Side-chain recognition between a nanobody and the UPF0102 protein CODIS_00140

The target, UPF0102 protein CODIS_00140 from Gammaproteobacteria: MIAKHLEYGQQAEQQALDFLQSRGLRLQERNFRCKTGEIDLVMRDAGTLVFVEVRFRQSNDFGRALETVTASKQRKLLATANRYIQMKRIDSACRFDIVALNGSGSTPMEWIKNAIQIAW

The starting binder, a nanobody (VHH): QVQLQESGGGLVQTGGSLRLSCKASGRTSDIIITAWSRQAPGKQREFVASIILPLGQTYYSGSVKGRFTVSRDNAKETVYLQMNDLKPEDSAVYYCAARSVDEDDESLQPPEYWGRGTQVTVSS

In silico complex, binder last:
Amino acid sequence: MIAKHLEYGQQAEQQALDFLQSRGLRLQERNFRCKTGEIDLVMRDAGTLVFVEVRFRQSNDFGRALETVTASKQRKLLATANRYIQMKRIDSACRFDIVALNGSGSTPMEWIKNAIQIAW
Amino acid sequence: QVQLQESGGGLVQTGGSLRLSCKASGRTSDIIITAWSRQAPGKQREFVASIILPLGQTYYSGSVKGRFTVSRDNAKETVYLQMNDLKPEDSAVYYCAARSVDEDDESLQPPEYWGRGTQVTVSS
């Protein structure tokens, strides 16, 4: 089971990449890491830099993968994106999307644009 | 670790405009959200607007939505508050605040940093 979950996670990231590319996004970088965390995919949607978190869950009758990104995780993802922007000296518009795959088989892929929702 | 300095306050007539600036220094890469708050004499400090850094997503209180715009200039480490159609009830000390995360921060509440404030006075 543990190895199967890791296999699904690796497959999910590749599926998300293929999907986003089919929608016209271009890959800039995979698996950017710093001390605050990791960003799965960094993409371009025309002039907008898009940070992507890929979520994979085994089949789940009632939950959406978006609902599992905690406030703590969101803060760490934002800090990691901020690091990328400063290191690469990005001055374009940016956003953070989530691509979620729920379960196996024909479960649809869910693409949530501007998905990070922290409040003051 | 983070220092914030507001500027741009002053006296303006009703219906006028001002732009406030919040310059950040120190470990600015750790800032994840910047907010504007204000406090009028005898009142509690209230939320005005915020922006998620680096993304640029903005949020506004109902009392300022449509009149105020928050924005950022990452190269200058500065967040702005453009205030249009100012009213006497907008008179207050305006504060810039930031929340940050670093690699060692495991707290539920991220550290907060506050500027000294800048006075905005809207005359009748």
């Amino acid at each position: 089971m543990i190895a199967k979950h890791l296999e699904y996670g690796q497959q999910a990231e590749q599926q998300a990449l293929d999907f986003l590319q089919s929608r016209g996004l271009r890959l800039q970088e995979r698996n950017f890491r710093c001390k605050t965390g990791e960003i799965d995919l960094v993409m371009r949607d025309a002039g907008t830099l898009v940070f992507v978190e890929v979520r994979f869950r085994q089949s789940n009758d009632f939950g959406r993968a978006l609902e599992t990104v905690t406030a703590s995780k969101q803060r760490k993802l934002l800090a990691t994106a901020n690091r990328y922007i400063q290191m690469k000296r990005i001055d374009s518009a940016c956003r953070f999307d989530i691509v979620a795959l729920n379960g196996s088989g024909s479960t649809p892929m869910e693409w949530i644009k501007n998905a990070i929702q922290i409040a003051w | 670790q983070v220092q914030l300095q507001e500027s741009g306050g002053g006296l303006v007539q009703t219906g006028g405009s001002l732009r406030l600036s919040c310059k950040a220094s120190g470990r600015t890469s750790d800032i994840i959200i910047t907010a504007w708050s204000r406090q009028a004499p005898g009142k509690q400090r209230e939320f005005v607007a915020s922006i998620i850094l680096p993304l640029g997503q903005t949020y506004y209180s109902g009392s300022v939505k449509g009149r105020f715009t928050v924005s950022r200039d990452n190269a200058k480490e500065t967040v702005y508050l453009q205030m249009n159609d100012l009213k006497p009830e907008d008179s207050a000390v305006y504060y810039c605040a930031a929340r940050s995360v670093d690699e060692d921060d495991e707290s539920l509440q991220p550290p907060e940093y506050w500027g000294r404030g800048t006075q905005v006075t809207v005359s009748s």

The site spans a helical stretch of the target (Arg75 to Ile85), a strand (Cys94 to Phe96), the loop residue Lys35 and the tail ending in Trp120. The binder's CDR1 and CDR2 meet the helix and tail, CDR2 also reaches the strand, and CDR3 touches Trp120, the helix and Lys35. Numbering is sequential along each chain, not by an antibody scheme.

All structures and outcomes here are computed predictions, not measurements. Each variant is made from the template, the best design up to that point, and compared with it.

(1) A97I enlarges a CDR3 alanine that rests against the target's Trp120. When introduced into this binder, it is predicted to impair binding severely. No reliable complex emerges. Several binder side chains surround Trp120, and there is probably no room for a branched one here.

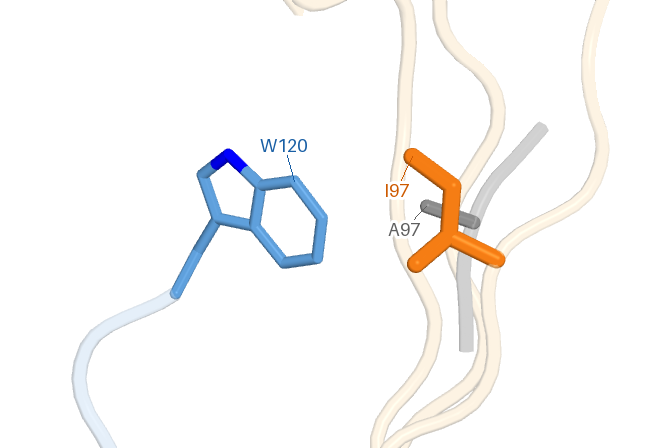
A97I beside the target's Trp120, with the old side chain gray, the new one orange and target residues blue, as in all close-ups. Throughout, dashed lines are the polar contacts of just the one model drawn; the description keeps to bonds found in a majority of the models.

(2) L55E places a carboxylate in CDR2, where leucine touches the target's Leu78, Cys94, Arg95 and Phe96. The variant is expected to bind much more weakly than the template. Its position on the target is uncertain. Despite the nearby arginine, this patch is mostly nonpolar and would likely strip water from glutamate without compensation.

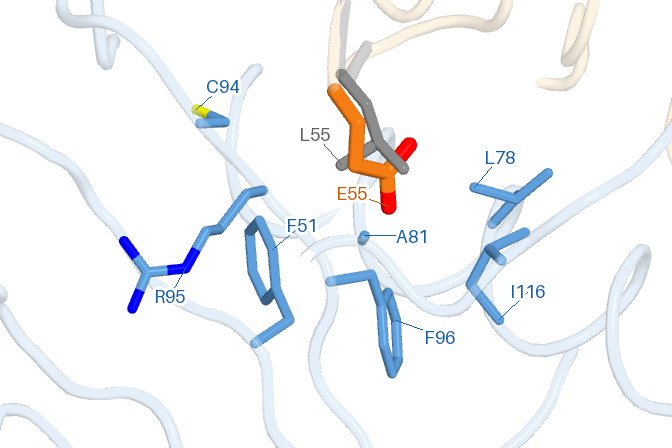
L55E laid onto the template's pose, with target residues including Leu78, Cys94, Arg95 and Phe96.

(3) S50I replaces a CDR2 serine that only grazes the target's Trp120. Applied to this binder, it yields a far looser complex in prediction. The model settles on no dependable arrangement. Light contact need not mean spare room, and isoleucine may crowd the tryptophan or neighboring binder residues.

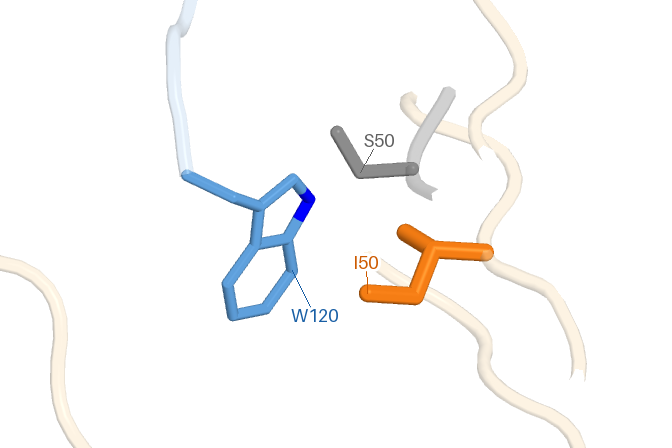
S50I beside the target's Trp120.

(4) I31L exchanges isomers in CDR1, at a residue whose backbone hydrogen-bonds to the target's Asn82. Predicted binding goes down sharply. No trustworthy complex remains to inspect. Since the original contact uses the backbone, isoleucine may matter indirectly, by shaping the loop.

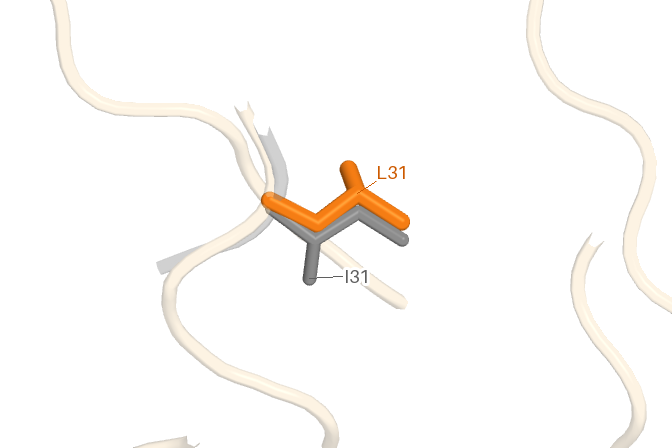
I31L laid onto the template's pose, with no target residue near enough to draw.

(5) P111S replaces a CDR3 proline that has no lasting contact with the target. For this variant, the computed affinity improves, and it becomes the template. Serine makes no steady contact either, but the interface shifts. The binder's Gln57 gains a hydrogen bond to the backbone of target Ile116, its Tyr59 meets Ala119, and its Glu103 meets Arg83. Binder Ile32 and Ile52 leave Ile118, and Val101 leaves Arg75. Removing the proline's constraint may let the loops seat differently.

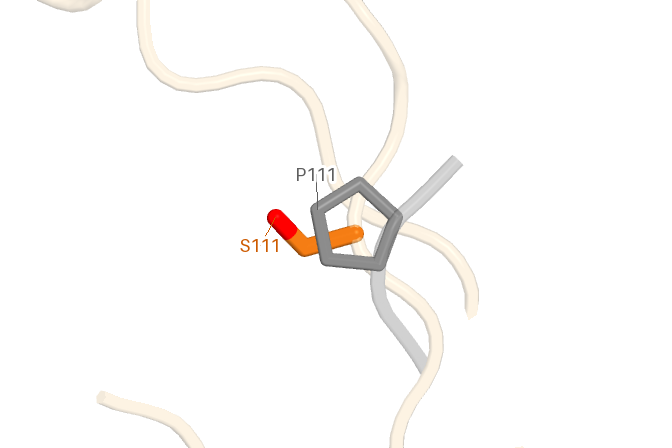
P111S, with no target residue near enough to draw.

(6) E103K reverses the charge of a CDR3 glutamate that lies against the target's Lys35 and Arg83 and forms a salt bridge with the latter. Bearing this substitution, the binder is expected to bind less strongly. The lysine only brushes Lys35, Thr36 and Arg83, and the binder's Asp30 also loses its salt bridge to Arg83. Repulsion from the two basic target residues is a likely cause.

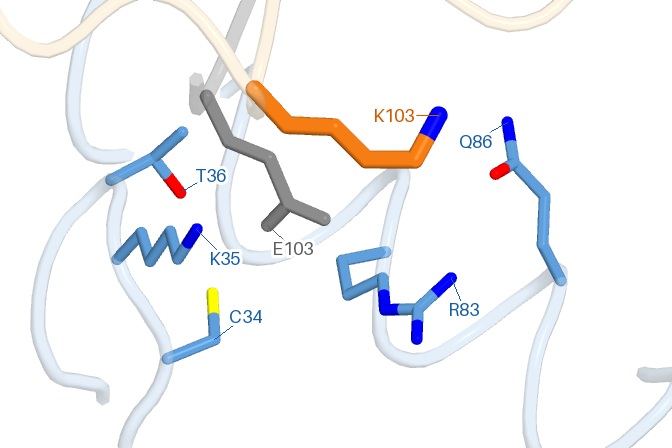
E103K near the target's Lys35, Thr36 and Arg83.

(7) L108Y puts an aromatic ring in CDR3, where leucine contacts the target's Thr36 and Lys76. The substitution is predicted to impair binding greatly. Tyrosine keeps both contacts and adds a backbone hydrogen bond to Arg75, which the binder's Val101 now touches too. However, binder Ile32 and Val101 both lose Ala79, and Tyr59 loses Ala119. The ring seems to make local gains by displacing the binder elsewhere.

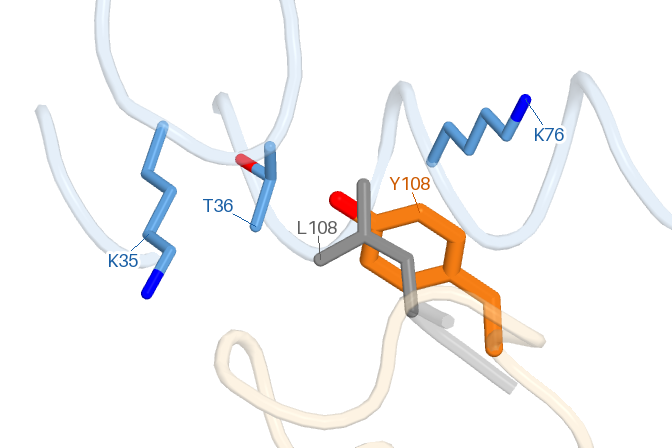
L108Y with the target's Lys35, Thr36 and Lys76.

(8) D102S removes a CDR3 charge that has no regular partner on the target. The variant is predicted to bind more strongly than the template, and the substitution is carried forward along with P111S. Serine also stays clear of the target, and the binder's Asp104 loses a salt bridge to Lys35. The contacts do not explain the gain, though less repulsion within this acidic loop might.

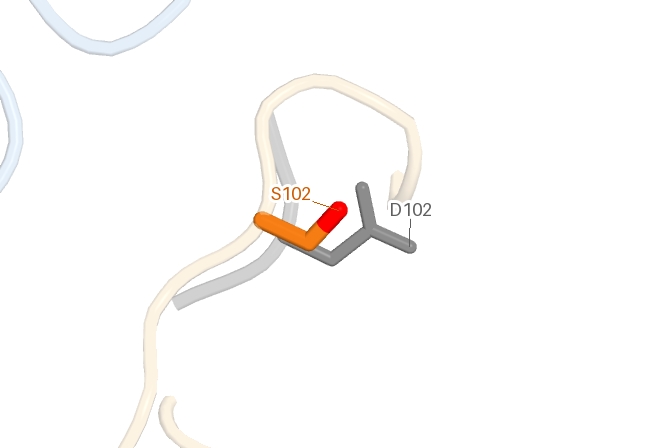
D102S, with no target residue near enough to draw.

(9) R99G removes a CDR3 side chain. The arginine lies against the target's Trp120 and hydrogen-bonds to its backbone, but also sits near the like charge of Arg75. The change yields a much looser binder in the model. No credible docking is found. Losing the grip on Trp120, together with glycine's flexibility, probably outweighs any relief from repulsion.

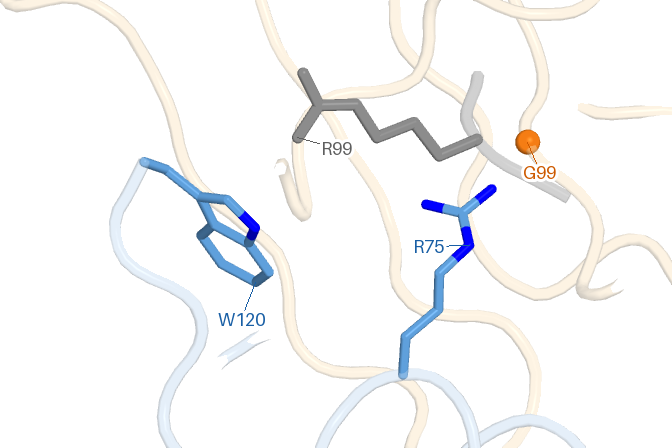
R99G with the target's Arg75 and Trp120.

(10) I32F enlarges a CDR1 residue seated against Arg75, Leu78 and Ala79 of the target's helix. Computed binding falls steeply. Phenylalanine keeps Arg75 and Leu78 but trades Ala79 for Ile118. The binder also loses the hydrogen bond from Ile31 to Asn82 and a contact between Leu55 and Ile116. The ring appears to fit the helix surface less well than a compact aliphatic group.

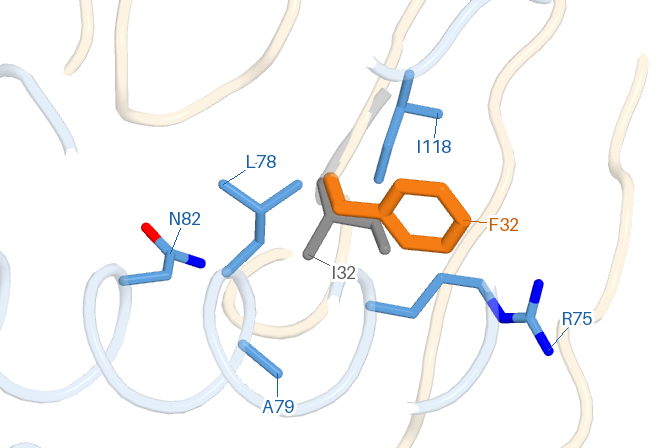
I32F with the target's Arg75, Leu78, Ala79, Asn82 and Ile118.

(11) E112W substitutes tryptophan for a CDR3 glutamate touching the target's Trp120. The predicted affinity declines markedly. The new ring still touches Trp120, and the binder's Arg99 now lies against Arg75, while Ile31 loses its hydrogen bond to Asn82. The glutamate may have been offsetting the positive charge of those two arginines, which tryptophan cannot do.

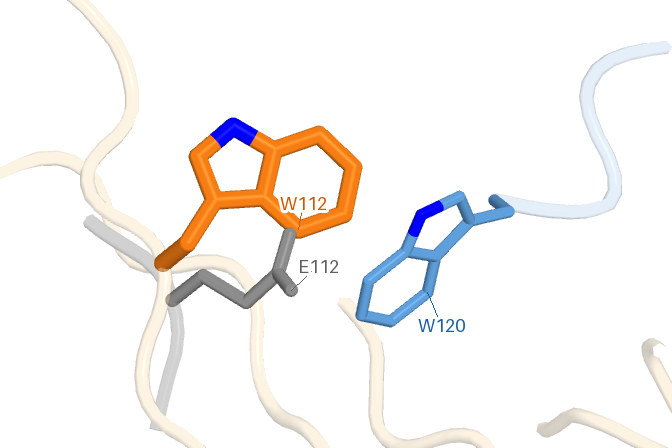
E112W beside the target's Trp120.

(12) Q57W replaces the CDR2 glutamine that hydrogen-bonds to the backbone of the target's Ile116. With this substitution, the binder is modelled to bind far less strongly. Tryptophan rests against Asn114 and Ile116 without making that bond. Added surface seems a poor exchange for a polar partner to the target's backbone.

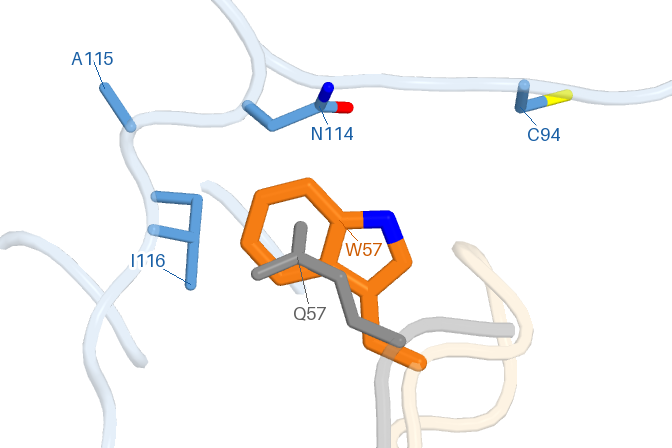
Q57W with the target's Cys94, Asn114, Ala115 and Ile116.

(13) E103Y replaces the CDR3 glutamate that, in the current template, touches the target's Cys34, Lys35 and Arg83, hydrogen-bonds to the Lys35 backbone and forms a salt bridge with Arg83. It is predicted to have essentially no effect on binding, and the template stays unchanged. Tyrosine keeps only the contact with Arg83. The binder's Ile32 gains Asn82 and its Phe47 gains Ala119, while Ile31 loses its hydrogen bond to Asn82. Neither that bond nor the salt bridge appears indispensable, so the trouble with lysine here was probably its positive charge.

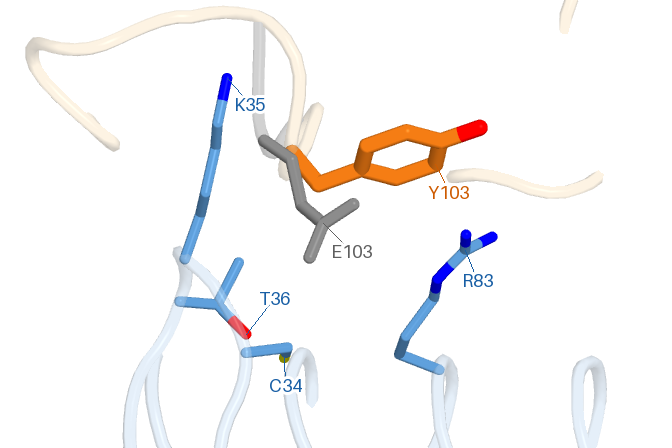
E103Y with the target's Cys34, Lys35, Thr36 and Arg83.

(14) D30Y enlarges a CDR1 aspartate that is just within reach of the target's Asn82. This variant is expected to bind much more weakly. Tyrosine reaches Thr36, while the binder's Pro54 gains Ala81 and its Val101 gains Arg75. Meanwhile binder Leu55 leaves Ile116, and both Gln57 and Tyr59 lose hydrogen bonds to that residue's backbone. Accommodating the ring may pull CDR2 away from the target's tail.

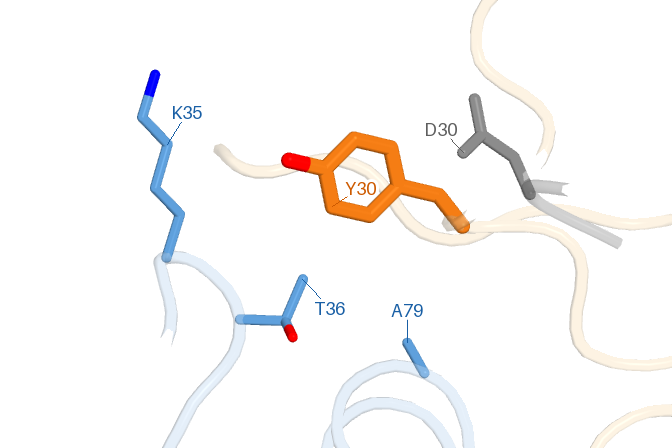
D30Y with the target's Lys35, Thr36 and Ala79.

(15) I32D puts a short acidic side chain where CDR1 meets the target's Arg75, Leu78 and Ala79. It yields a far looser predicted binder. No well-defined complex forms in the model. Aspartate is presumably ill suited to covering leucine and alanine, even with arginine nearby. Taken with I32F, this suggests that both shape and nonpolar character matter.

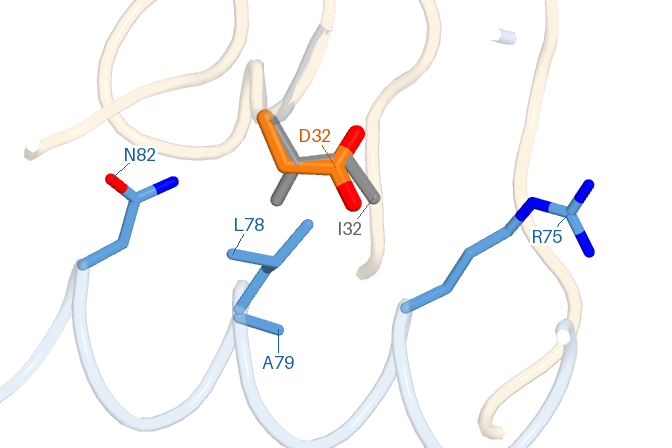
I32D laid onto the template's pose, with the target's Arg75, Leu78, Ala79 and Asn82.

(16) V101Q replaces a CDR3 valine in contact with the target's Ala79. Expected binding drops heavily. The binder cannot be placed with confidence. A longer, polar side chain is probably a poor match for the alanine's methyl group.

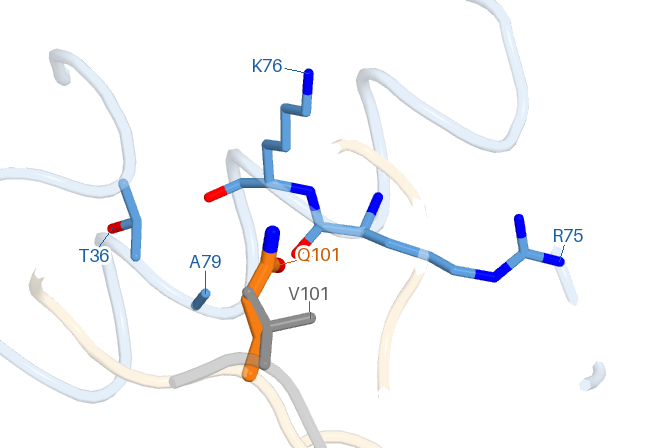
V101Q laid onto the template's pose, with the target's Thr36, Arg75, Lys76 and Ala79.

(17) I31N makes a polar substitution at the CDR1 residue whose backbone bonds to the target's Asn82. The computed affinity declines drastically. The model gives no reliable structure for the pair. Since leucine also fares badly, polarity alone is not the explanation. Both replacements lack isoleucine's β-branch, which may help hold CDR1 in shape.

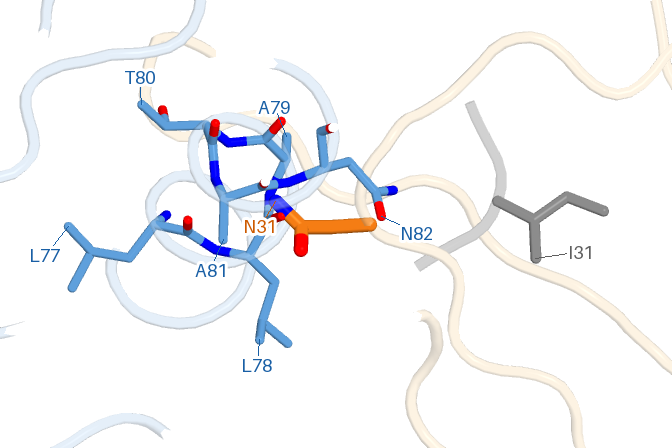
I31N laid onto the template's pose, beside target residues Leu77 to Asn82.

The best design overall is D102S+P111S, with a confidently modelled interface and much stronger predicted binding than the starting nanobody. Neither substituted residue makes steady contact with the target.

Its sequence: QVQLQESGGGLVQTGGSLRLSCKASGRTSDIIITAWSRQAPGKQREFVASIILPLGQTYYSGSVKGRFTVSRDNAKETVYLQMNDLKPEDSAVYYCAARSVSEDDESLQPSEYWGRGTQVTVSS

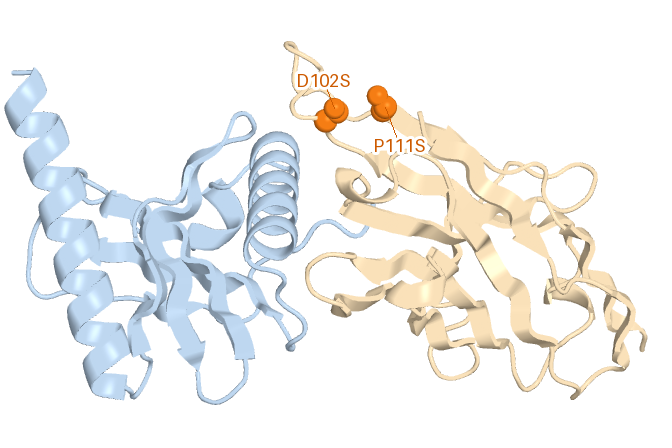
The whole final complex, with the target pale blue, the binder pale orange and the side chains that differ from the start as orange spheres.

The predictions favor a binder that fits closely around the target's Trp120. Binder Ile33, Ala35, Phe47, Ala97, Arg99 and Glu112 surround it, and Ser50 bonds to the adjacent Ala119 backbone. Small side chains are preferred at positions 50 and 97, arginine at 99 and glutamate at 112.

On the target's Leu78, Ala79 and the strand around Phe96, the predictions favor aliphatic side chains: Ile32, Leu55 and Val101, with Leu108 nearby at Thr36 and Ile31 probably supporting CDR1. The backbone of target Ile116 is best met by hydrogen-bonding partners, here Gln57 and Tyr59. Facing Lys35 and Arg83, position 103 accepts glutamate or tyrosine but disfavors lysine. Serine is favored at positions 102 and 111, outside the contact surface.

The changes to avoid, by these predictions, are polar or charged groups on the nonpolar patches and bulky rings at binder positions 30, 32, 57, 108 and 112, even where a ring offers new contacts of its own.